Interviewer: A phenylalanine on a helix of our target, an HPt domain-containing protein from Colwelliaceae, meets several side chains of an antibody Fv. Numbering is sequential along each chain.

The target: MDFLDDTLIEQYLDVLGFDVFLQTVALYVEQSSIYLQQLDQAIEQQDYAMWQESCHILKSASGNTGLKQVFSKAGELEYSTQEFTKLAQGLAELKQLNKVSIERIQKRLA

The starting heavy and light chains: VH: QVQLQQSGTELVMPGASVKMSCKASGYNFKYSKMHWVKQRPGQGLEWIGSIFILRLRTSHNEKFKGKATLTVDESSSTAYMQLSSLTSEDSAVYFCSRGVIGDLGMIYWGQGTSVTVSS VL: DIVLTQSPAILSVSPGERVSFSCRASQNINDELHWYQQRTNESPRLIIKYASELESGIPSRFSGSGSGTDFTLSINSVESEDIADYYCQQTFSDSVTFGGGTKLELK

The predicted pose of the binder on its target:
């Protein structure tokens, strides 16, 4: 599975233009940091509702930015029935996927 | 359907210039980079340079600065490369290639333009 | 410039054999190493991107591994259609470079 949805990104560039889409990516970088931190908090508090809500928001944001790997992983984790020790491993993977995805889309737009 | 159609074979004299074309279709030409790659007969691939169409920003392999000039005509979705002061070392096949949005790998390649510099 | 050194220059194999191609970078390029196949009289074809990501439409017998400076392309069971030249390429630097290539031929 590719990290970026090339078709969707080209559609956004056509509709929004380059500078507006670049702002969309910058907003995603800020927001993804916040929701990943909320996932850390959900583990600390053993709070499945907070976990599911934060995964859902990150899934939506990444999907709307064209970040396929983040979208897929966040969707996998959203309704997982695993214990939080396993979900913590999933969160570490999600953080790494997000880091790589951001690097790739920023380099694409540079 | 992404396609890169390159101009035909060139037979040229030493010291002359040649300008070849690469017509793109099936994607948004403006928001991507076009790369150019050289391959001499029986030899490997050598990156010449690239142009980011939106910004008209070029990058060149140091070896090809002054040799290769990269331009575009956005209205016809066509990239051009001009080679100057041709020598026998410039006899090669020249490819254009588009990097994929989000990935910098060269997925889409033209069929190549063969340039032969007569001796 | 970042130098990519491919070895060996030639691999001679029989169908069904496992083969590995080596690419070594002169400096750390993280995972920004890509592999291309070029059959005789054809344009290059991307087969592996970002060291290990199989390109769509490429047979699963191809795989890539490595990071940093040492990278490997593998074919777990060579088929006759795999006879080609193979090149590595880095995109870590704005000055893109290719390796010198490895020729895969029938024994």
């Amino acid at each position: 599975m590719d990290f970026l949805d090339d078709t969707l990104i080209e559609q956004y560039l056509d509709v929004l233009g380059f500078d507006v889409f670049l702002q969309t990516v910058a907003l995603y970088v800020e927001q993804s940091s916040i929701y990943l931190q909320q996932l850390d908090q959900a583990i600390e508090q053993q709070d499945y509702a907070m976990w599911q809500e934060s995964c859902h928001i990150l899934k939506s944001a990444s999907g709307n930015t064209g970040l396929k790997q983040v979208f897929s992983k966040a969707g996998e984790l959203e309704y997982s029935t695993q214990e939080f020790t396993k979900l913590a491993q999933g969160l570490a993977e999600l953080k790494q996927l997000n880091k790589v995805s951001i690097e790739r889309i920023q380099k694409r737009l540079a | 359907q992404v396609q890169l159609q390159q101009s035909g074979t060139e037979l040229v004299m030493p010291g002359a210039s040649v300008k070849m074309s690469c017509k793109a279709s099936g994607y948004n030409f403006k928001y991507s980079k076009m790369h150019w790659v050289k391959q001499r007969p029986g030899q490997g691939l050598e990156w010449i340079g690239s142009i980011f169409i939106l910004r008209l920003r070029t990058s060149h392999n140091e070896k090809f600065k002054g040799k290769a000039t990269l331009t575009v005509d956005e209205s016809s979705s066509t990239a051009y490369m001009q080679l100057s002061s041709l020598t026998s070392e410039d006899s090669a096949v020249y490819f254009c290639s588009r990097g994929v949005i989000g990935d910098l790998g060269m997925i889409y390649w033209g069929q190549g333009t063969s340039v032969t510099v007569s001796s | 410039d970042i130098v990519l050194t491919q070895s060996p220059a030639i691999l001679s194999v029989s169908p069904g054999e496992r083969v590995s191609f080596s690419c070594r970078a002169s400096q750390n390029i993280n995972d920004e190493l890509h592999w291309y196949q070029q059959r005789t009289n054809e344009s290059p074809r991307l087969i592996i991107k970002y060291a290990s990501e199989l390109e769509s439409g490429i047979p699963s017998r191809f795989s890539g591994s490595g990071s940093g400076t040492d990278f490997t392309l593998s074919i777990n069971s060579v088929e006759s259609e795999d006879i080609a030249d193979y090149y590595c390429q880095q995109t870590f630097s704005d000055s893109v470079t290719f390796g010198g290539g490895t020729k895969l031929e029938l024994k």

Designer: That is target F18, surrounded by heavy Y31, F52, L54 and R55. The light chain faces target R104 and K107. All structures and outcomes here are computed predictions and may not reflect real binding.

Interviewer: Would heavy G102→F help or hurt?

Designer: It is predicted to hurt badly. This CDR-H3 glycine only grazes target R108, and with phenylalanine no reliable pose emerges. The loop may lack room for a ring, or need glycine's flexibility.

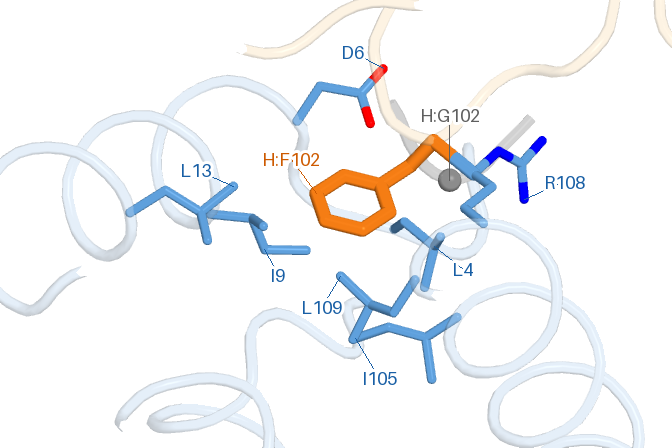
Heavy G102→F near target L4, D6, I9, L13, I105, R108 and L109, with the old side chain gray, the new orange and the target blue. In every panel, a dashed line is a polar contact in that particular model; the discussion ignores those that don't recur across predictions.

Interviewer: Suppose we introduce heavy R55→K?

Designer: Probably little change. In CDR-H2, lysine still rests against target F18 but loses the salt bridge to target D19, which seems dispensable. Heavy Y31 also leaves that phenylalanine.

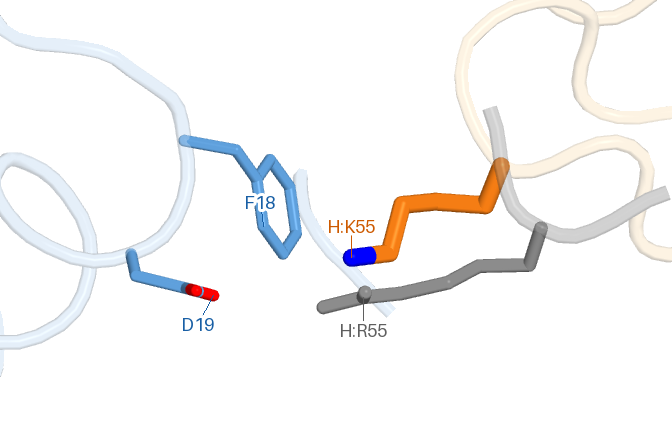
Heavy R55→K with target F18 and D19.

Interviewer: What do you expect from heavy Y27→S?

Designer: Likely comparable binding. This CDR-H1 tyrosine only brushes target E10, and serine makes no lasting contact, so little is directly at stake, although contacts around target F18 loosen.

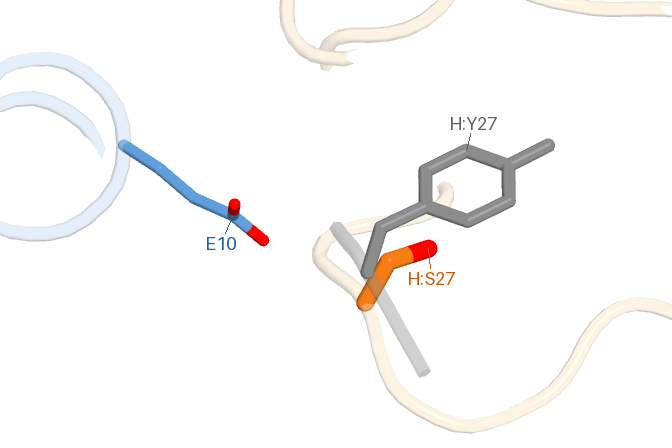
Heavy Y27→S with target E10.

Interviewer: Will light E32→V engage the target more strongly?

Designer: No, about as strongly, in the model. CDR-L1 gives up a salt bridge to target K107, while heavy Y31 shifts from target F18 to D14. That bridge appears inessential.

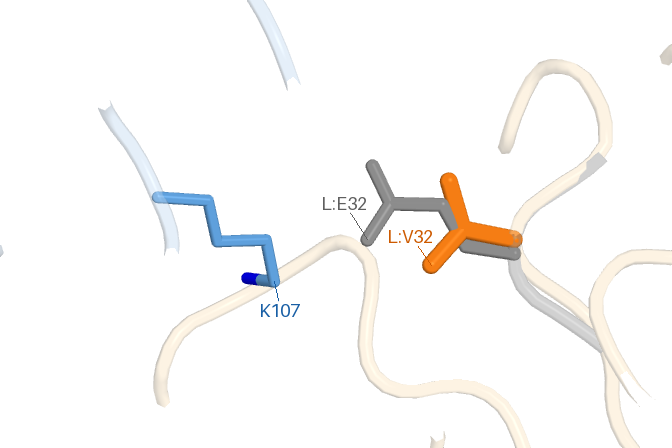
Light E32→V with target K107.

Interviewer: Does the heavy L54→V variant hold on more tightly?

Designer: The prediction says yes, so it becomes the template, the design we build on. Both side chains touch target F18, but shorter valine may let CDR-H2 settle differently. Heavy F52 now meets target L109 and A110, and heavy R55 trades its salt bridge for a hydrogen bond to the target L109 backbone, while heavy R57 loses its backbone bond to target A110.

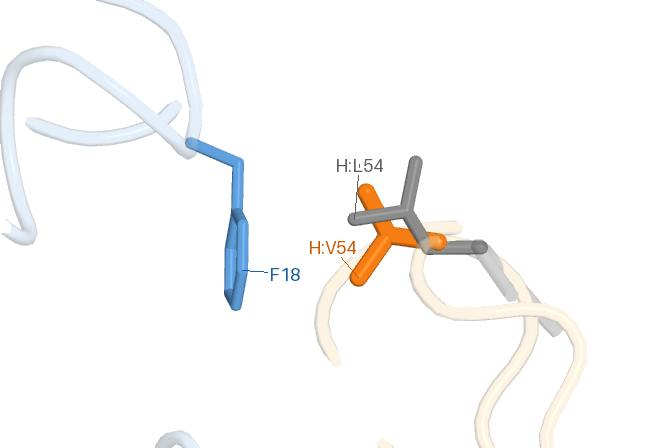
Heavy L54→V with target F18.

Interviewer: Your verdict on heavy G105→I?

Designer: Favourable; predicted binding rises, and the template takes it. Neither residue makes steady target contact, so isoleucine may act by shaping CDR-H3. Heavy I101 gains packing against target I9 and E10, and heavy D103 pairs with target R108. Heavy R98 loses its bridge to target E10 but escapes the like charge of target R108.

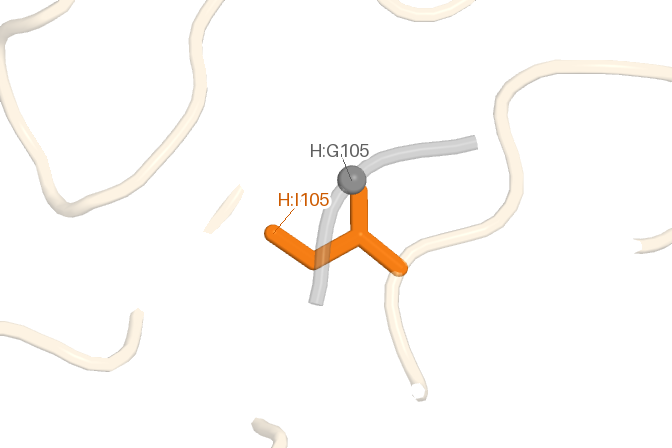
Heavy G105→I, with no target residue close enough to draw.

Interviewer: Would heavy I101→E help or hurt?

Designer: Hurt, by the prediction. Isoleucine lies across target D6, I9, E10 and L13. Glutamate instead bonds to the backbone of target F3 and L4 and pairs with target R104, but approaches the negative target D2. Those polar gains apparently cannot replace the nonpolar packing.

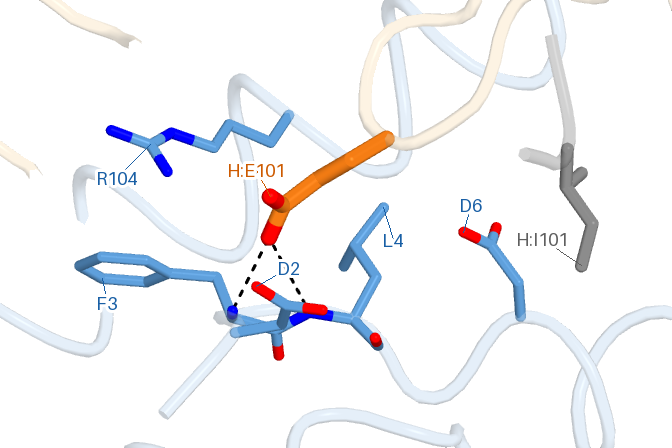
Heavy I101→E, the old binder laid onto the new pose, with target D2, F3, L4, D6 and R104.

Interviewer: Suppose heavy D103→E goes in?

Designer: Binding would probably change little. Either acid lies along target R108 and forms a salt bridge with it, so the extra length seems tolerated.

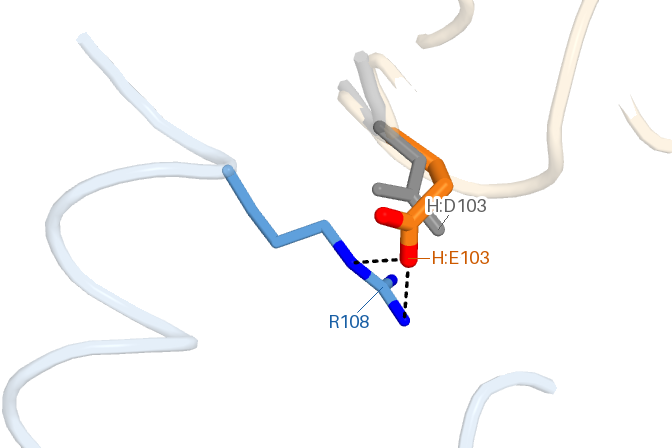
Heavy D103→E with target R108.

Interviewer: How should light D31→E compare with the template?

Designer: Likely about level. The longer acid loses the salt bridge to target R104, suggesting that this CDR-L1 pairing contributes little by itself.

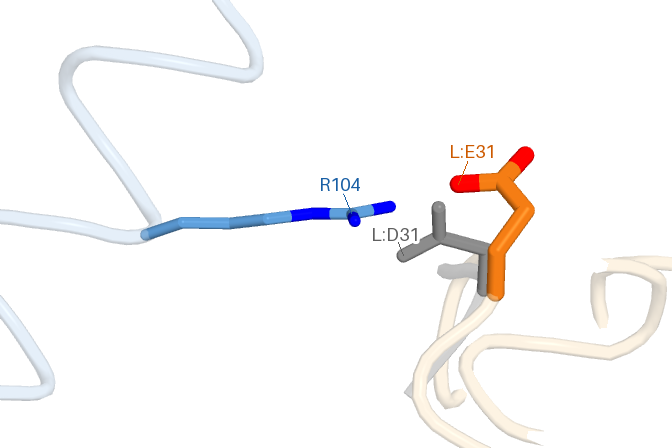
Light D31→E with target R104.

Interviewer: Will heavy Y31→R engage more strongly?

Designer: No, less strongly, as modelled. The CDR-H1 tyrosine sits against target L13 and hydrogen-bonds to its backbone. Arginine keeps the packing and adds salt bridges to target E10 and D14, but drops that bond. The ring and hydroxyl apparently fit better than a flexible charge.

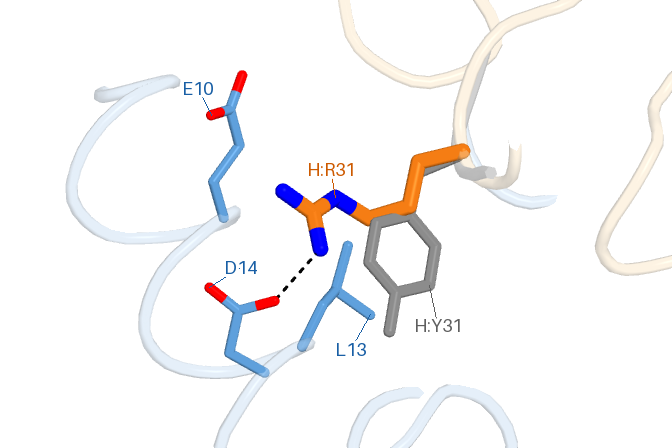
Heavy Y31→R with target E10, L13 and D14.

Interviewer: Does a variant combining heavy R55→W, V100→Y and G102→E grip more tightly?

Designer: Seemingly not; its predicted grip is far weaker, with no dependable pose. Bulky rings replace the arginine at target F18 and the valine at target D6. Losing the glycine again is suspicious, but no substitution can be singled out.

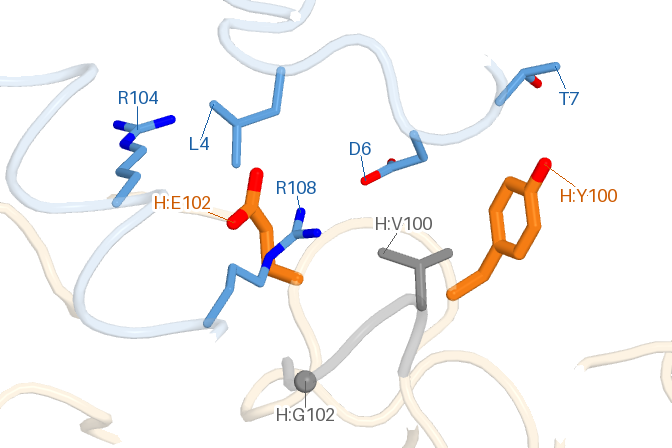
Heavy G102→E and V100→Y, laid onto the earlier design's pose, with target L4, D6, T7, R104 and R108.

Interviewer: What verdict does heavy N28→R get?

Designer: Neutral; computed binding is flat. In CDR-H1, a hydrogen bond to target E10 gives way to a salt bridge with target D14, while packing on target E10 remains. It looks like an even trade.

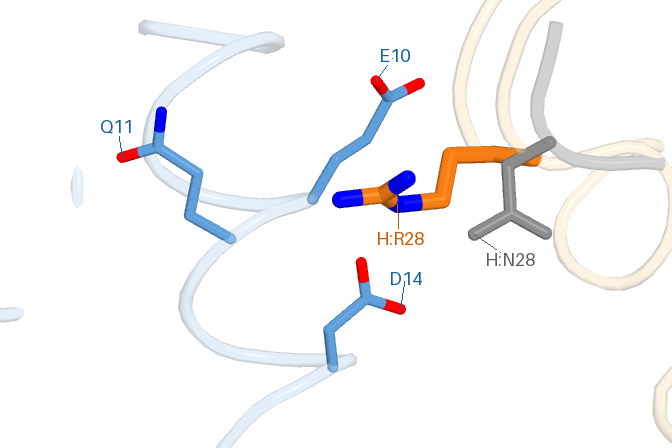
Heavy N28→R with target E10, Q11 and D14.

Interviewer: Would heavy L56→D help or hurt?

Designer: It is predicted to help, and joins the template. Neither side chain at this CDR-H2 position holds a steady target contact, so the contacts do not explain the gain.

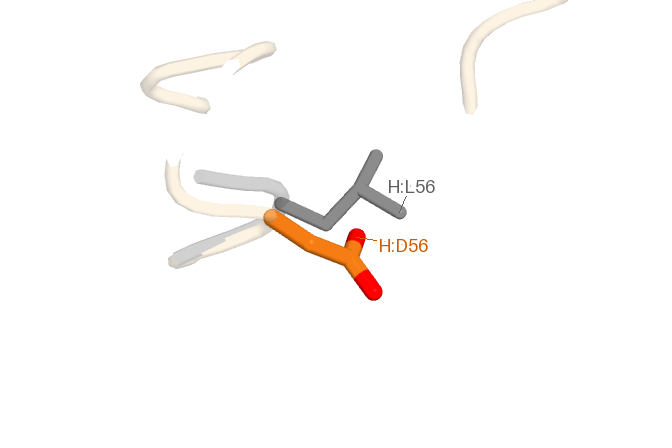
Heavy L56→D, with no target residue close enough to draw.

Interviewer: Suppose heavy I53→P, R55→K and R57→K arrive together?

Designer: Binding would likely improve greatly, and all three enter the template. Heavy K55 keeps the arginine's hold on target F18 and the L109 backbone, adding packing and a backbone hydrogen bond at target A110. Heavy K57 gives up its own bond there, and heavy F52 loosens. Heavy P53 has no steady contact but might stiffen CDR-H2. Heavy R98 regains target E10, and heavy V100 replaces I101 in bonding to target R108. Heavy R55→K alone was neutral on an earlier template, so credit stays with the group.

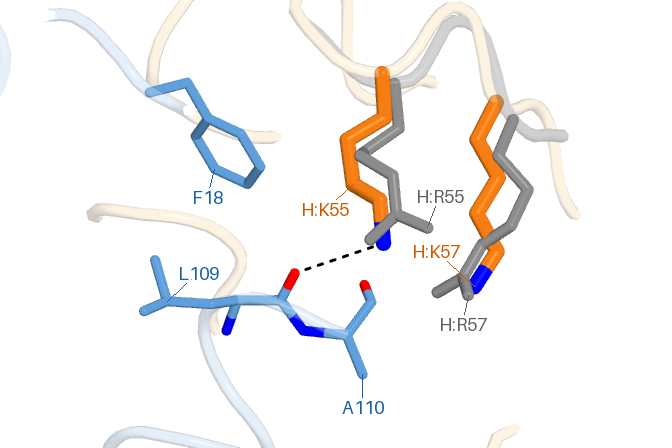
Heavy R55→K and R57→K with target F18, L109 and A110.

Interviewer: What is the expected outcome of heavy F52→D?

Designer: Likely severely impaired binding. The ring only skims target F18, R108 and A110, yet with aspartate, heavy V54 leaves target F18, and heavy R98 and V100 lose their bonds to target E10 and R108. The phenylalanine probably braces its neighbours.

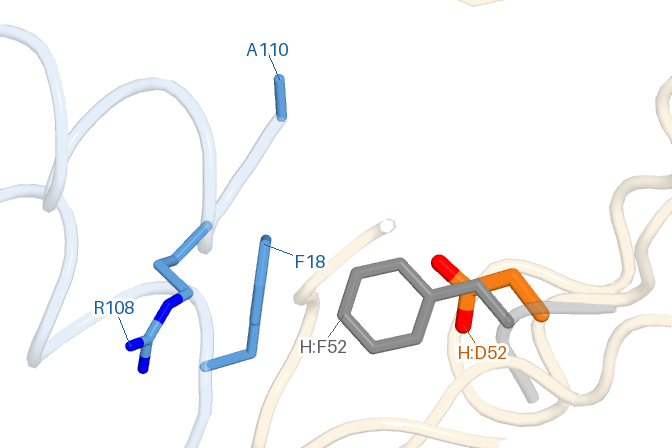
Heavy F52→D with target F18, R108 and A110.

Interviewer: Will heavy I101→A with light E32→W and F92→D engage more strongly?

Designer: No, less strongly, the model suggests. Alanine abandons target D6, I9, E10 and L13 for R108. Tryptophan swaps the target K107 salt bridge for packing on target E103, R104 and K107. In CDR-L3, light D92 makes a backbone hydrogen bond to target K107, which phenylalanine only grazed. Losing isoleucine is a plausible cause, given the glutamate variant, but it is not isolated here.

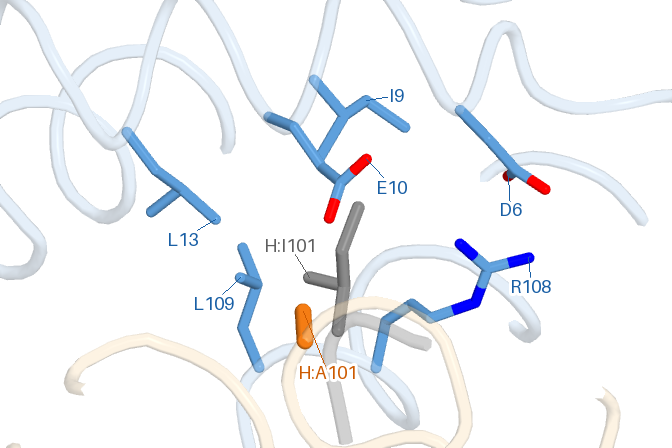
Heavy I101→A with target D6, I9, E10, L13, R108 and L109.

Interviewer: Which design comes out best overall?

Designer: The template carrying heavy I53→P, L54→V, R55→K, L56→D, R57→K and G105→I, with the light chain unchanged. It is predicted to bind far better than the start, in a confidently modelled pose.

Its sequence: VH: QVQLQQSGTELVMPGASVKMSCKASGYNFKYSKMHWVKQRPGQGLEWIGSIFPVKDKTSHNEKFKGKATLTVDESSSTAYMQLSSLTSEDSAVYFCSRGVIGDLIMIYWGQGTSVTVSS VL: DIVLTQSPAILSVSPGERVSFSCRASQNINDELHWYQQRTNESPRLIIKYASELESGIPSRFSGSGSGTDFTLSINSVESEDIADYYCQQTFSDSVTFGGGTKLELK

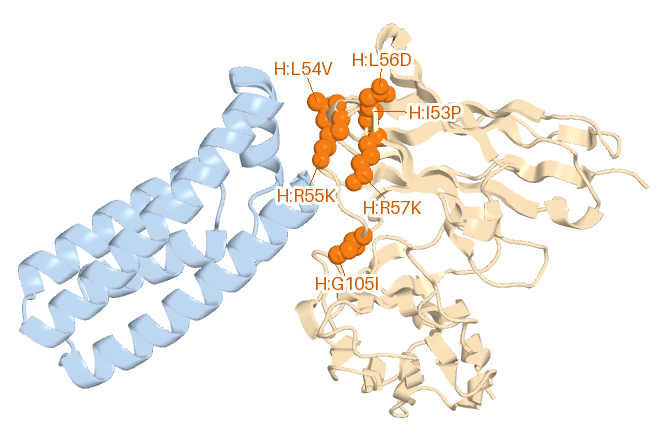
The final complex, target pale blue and binder pale orange, with side chains that differ from the start as orange spheres.

Interviewer: So what does this target want from a binder?

Designer: The predictions favour a well-fitted nonpolar centre: isoleucine at heavy 101 across target I9 and L13, tyrosine at heavy 31 against target L13 and F18, and compact valine at heavy 54 on target F18. Lysine at heavy 55, alongside heavy P53 and K57, reaches the backbone of the target's tail. Behind those contacts they favour heavy F52, D56 and I105.

Complementary charges surround the centre: heavy R98 at target E10, either acid at heavy 103 for target R108, and light D31, E32 and E53 facing target R104 and K107. The bridges from light D31 and E32 each seem expendable on their own.

The predictions argue against bulk in place of heavy G102, and against charged replacements for heavy Y31, F52 or I101, even where those would add a salt bridge.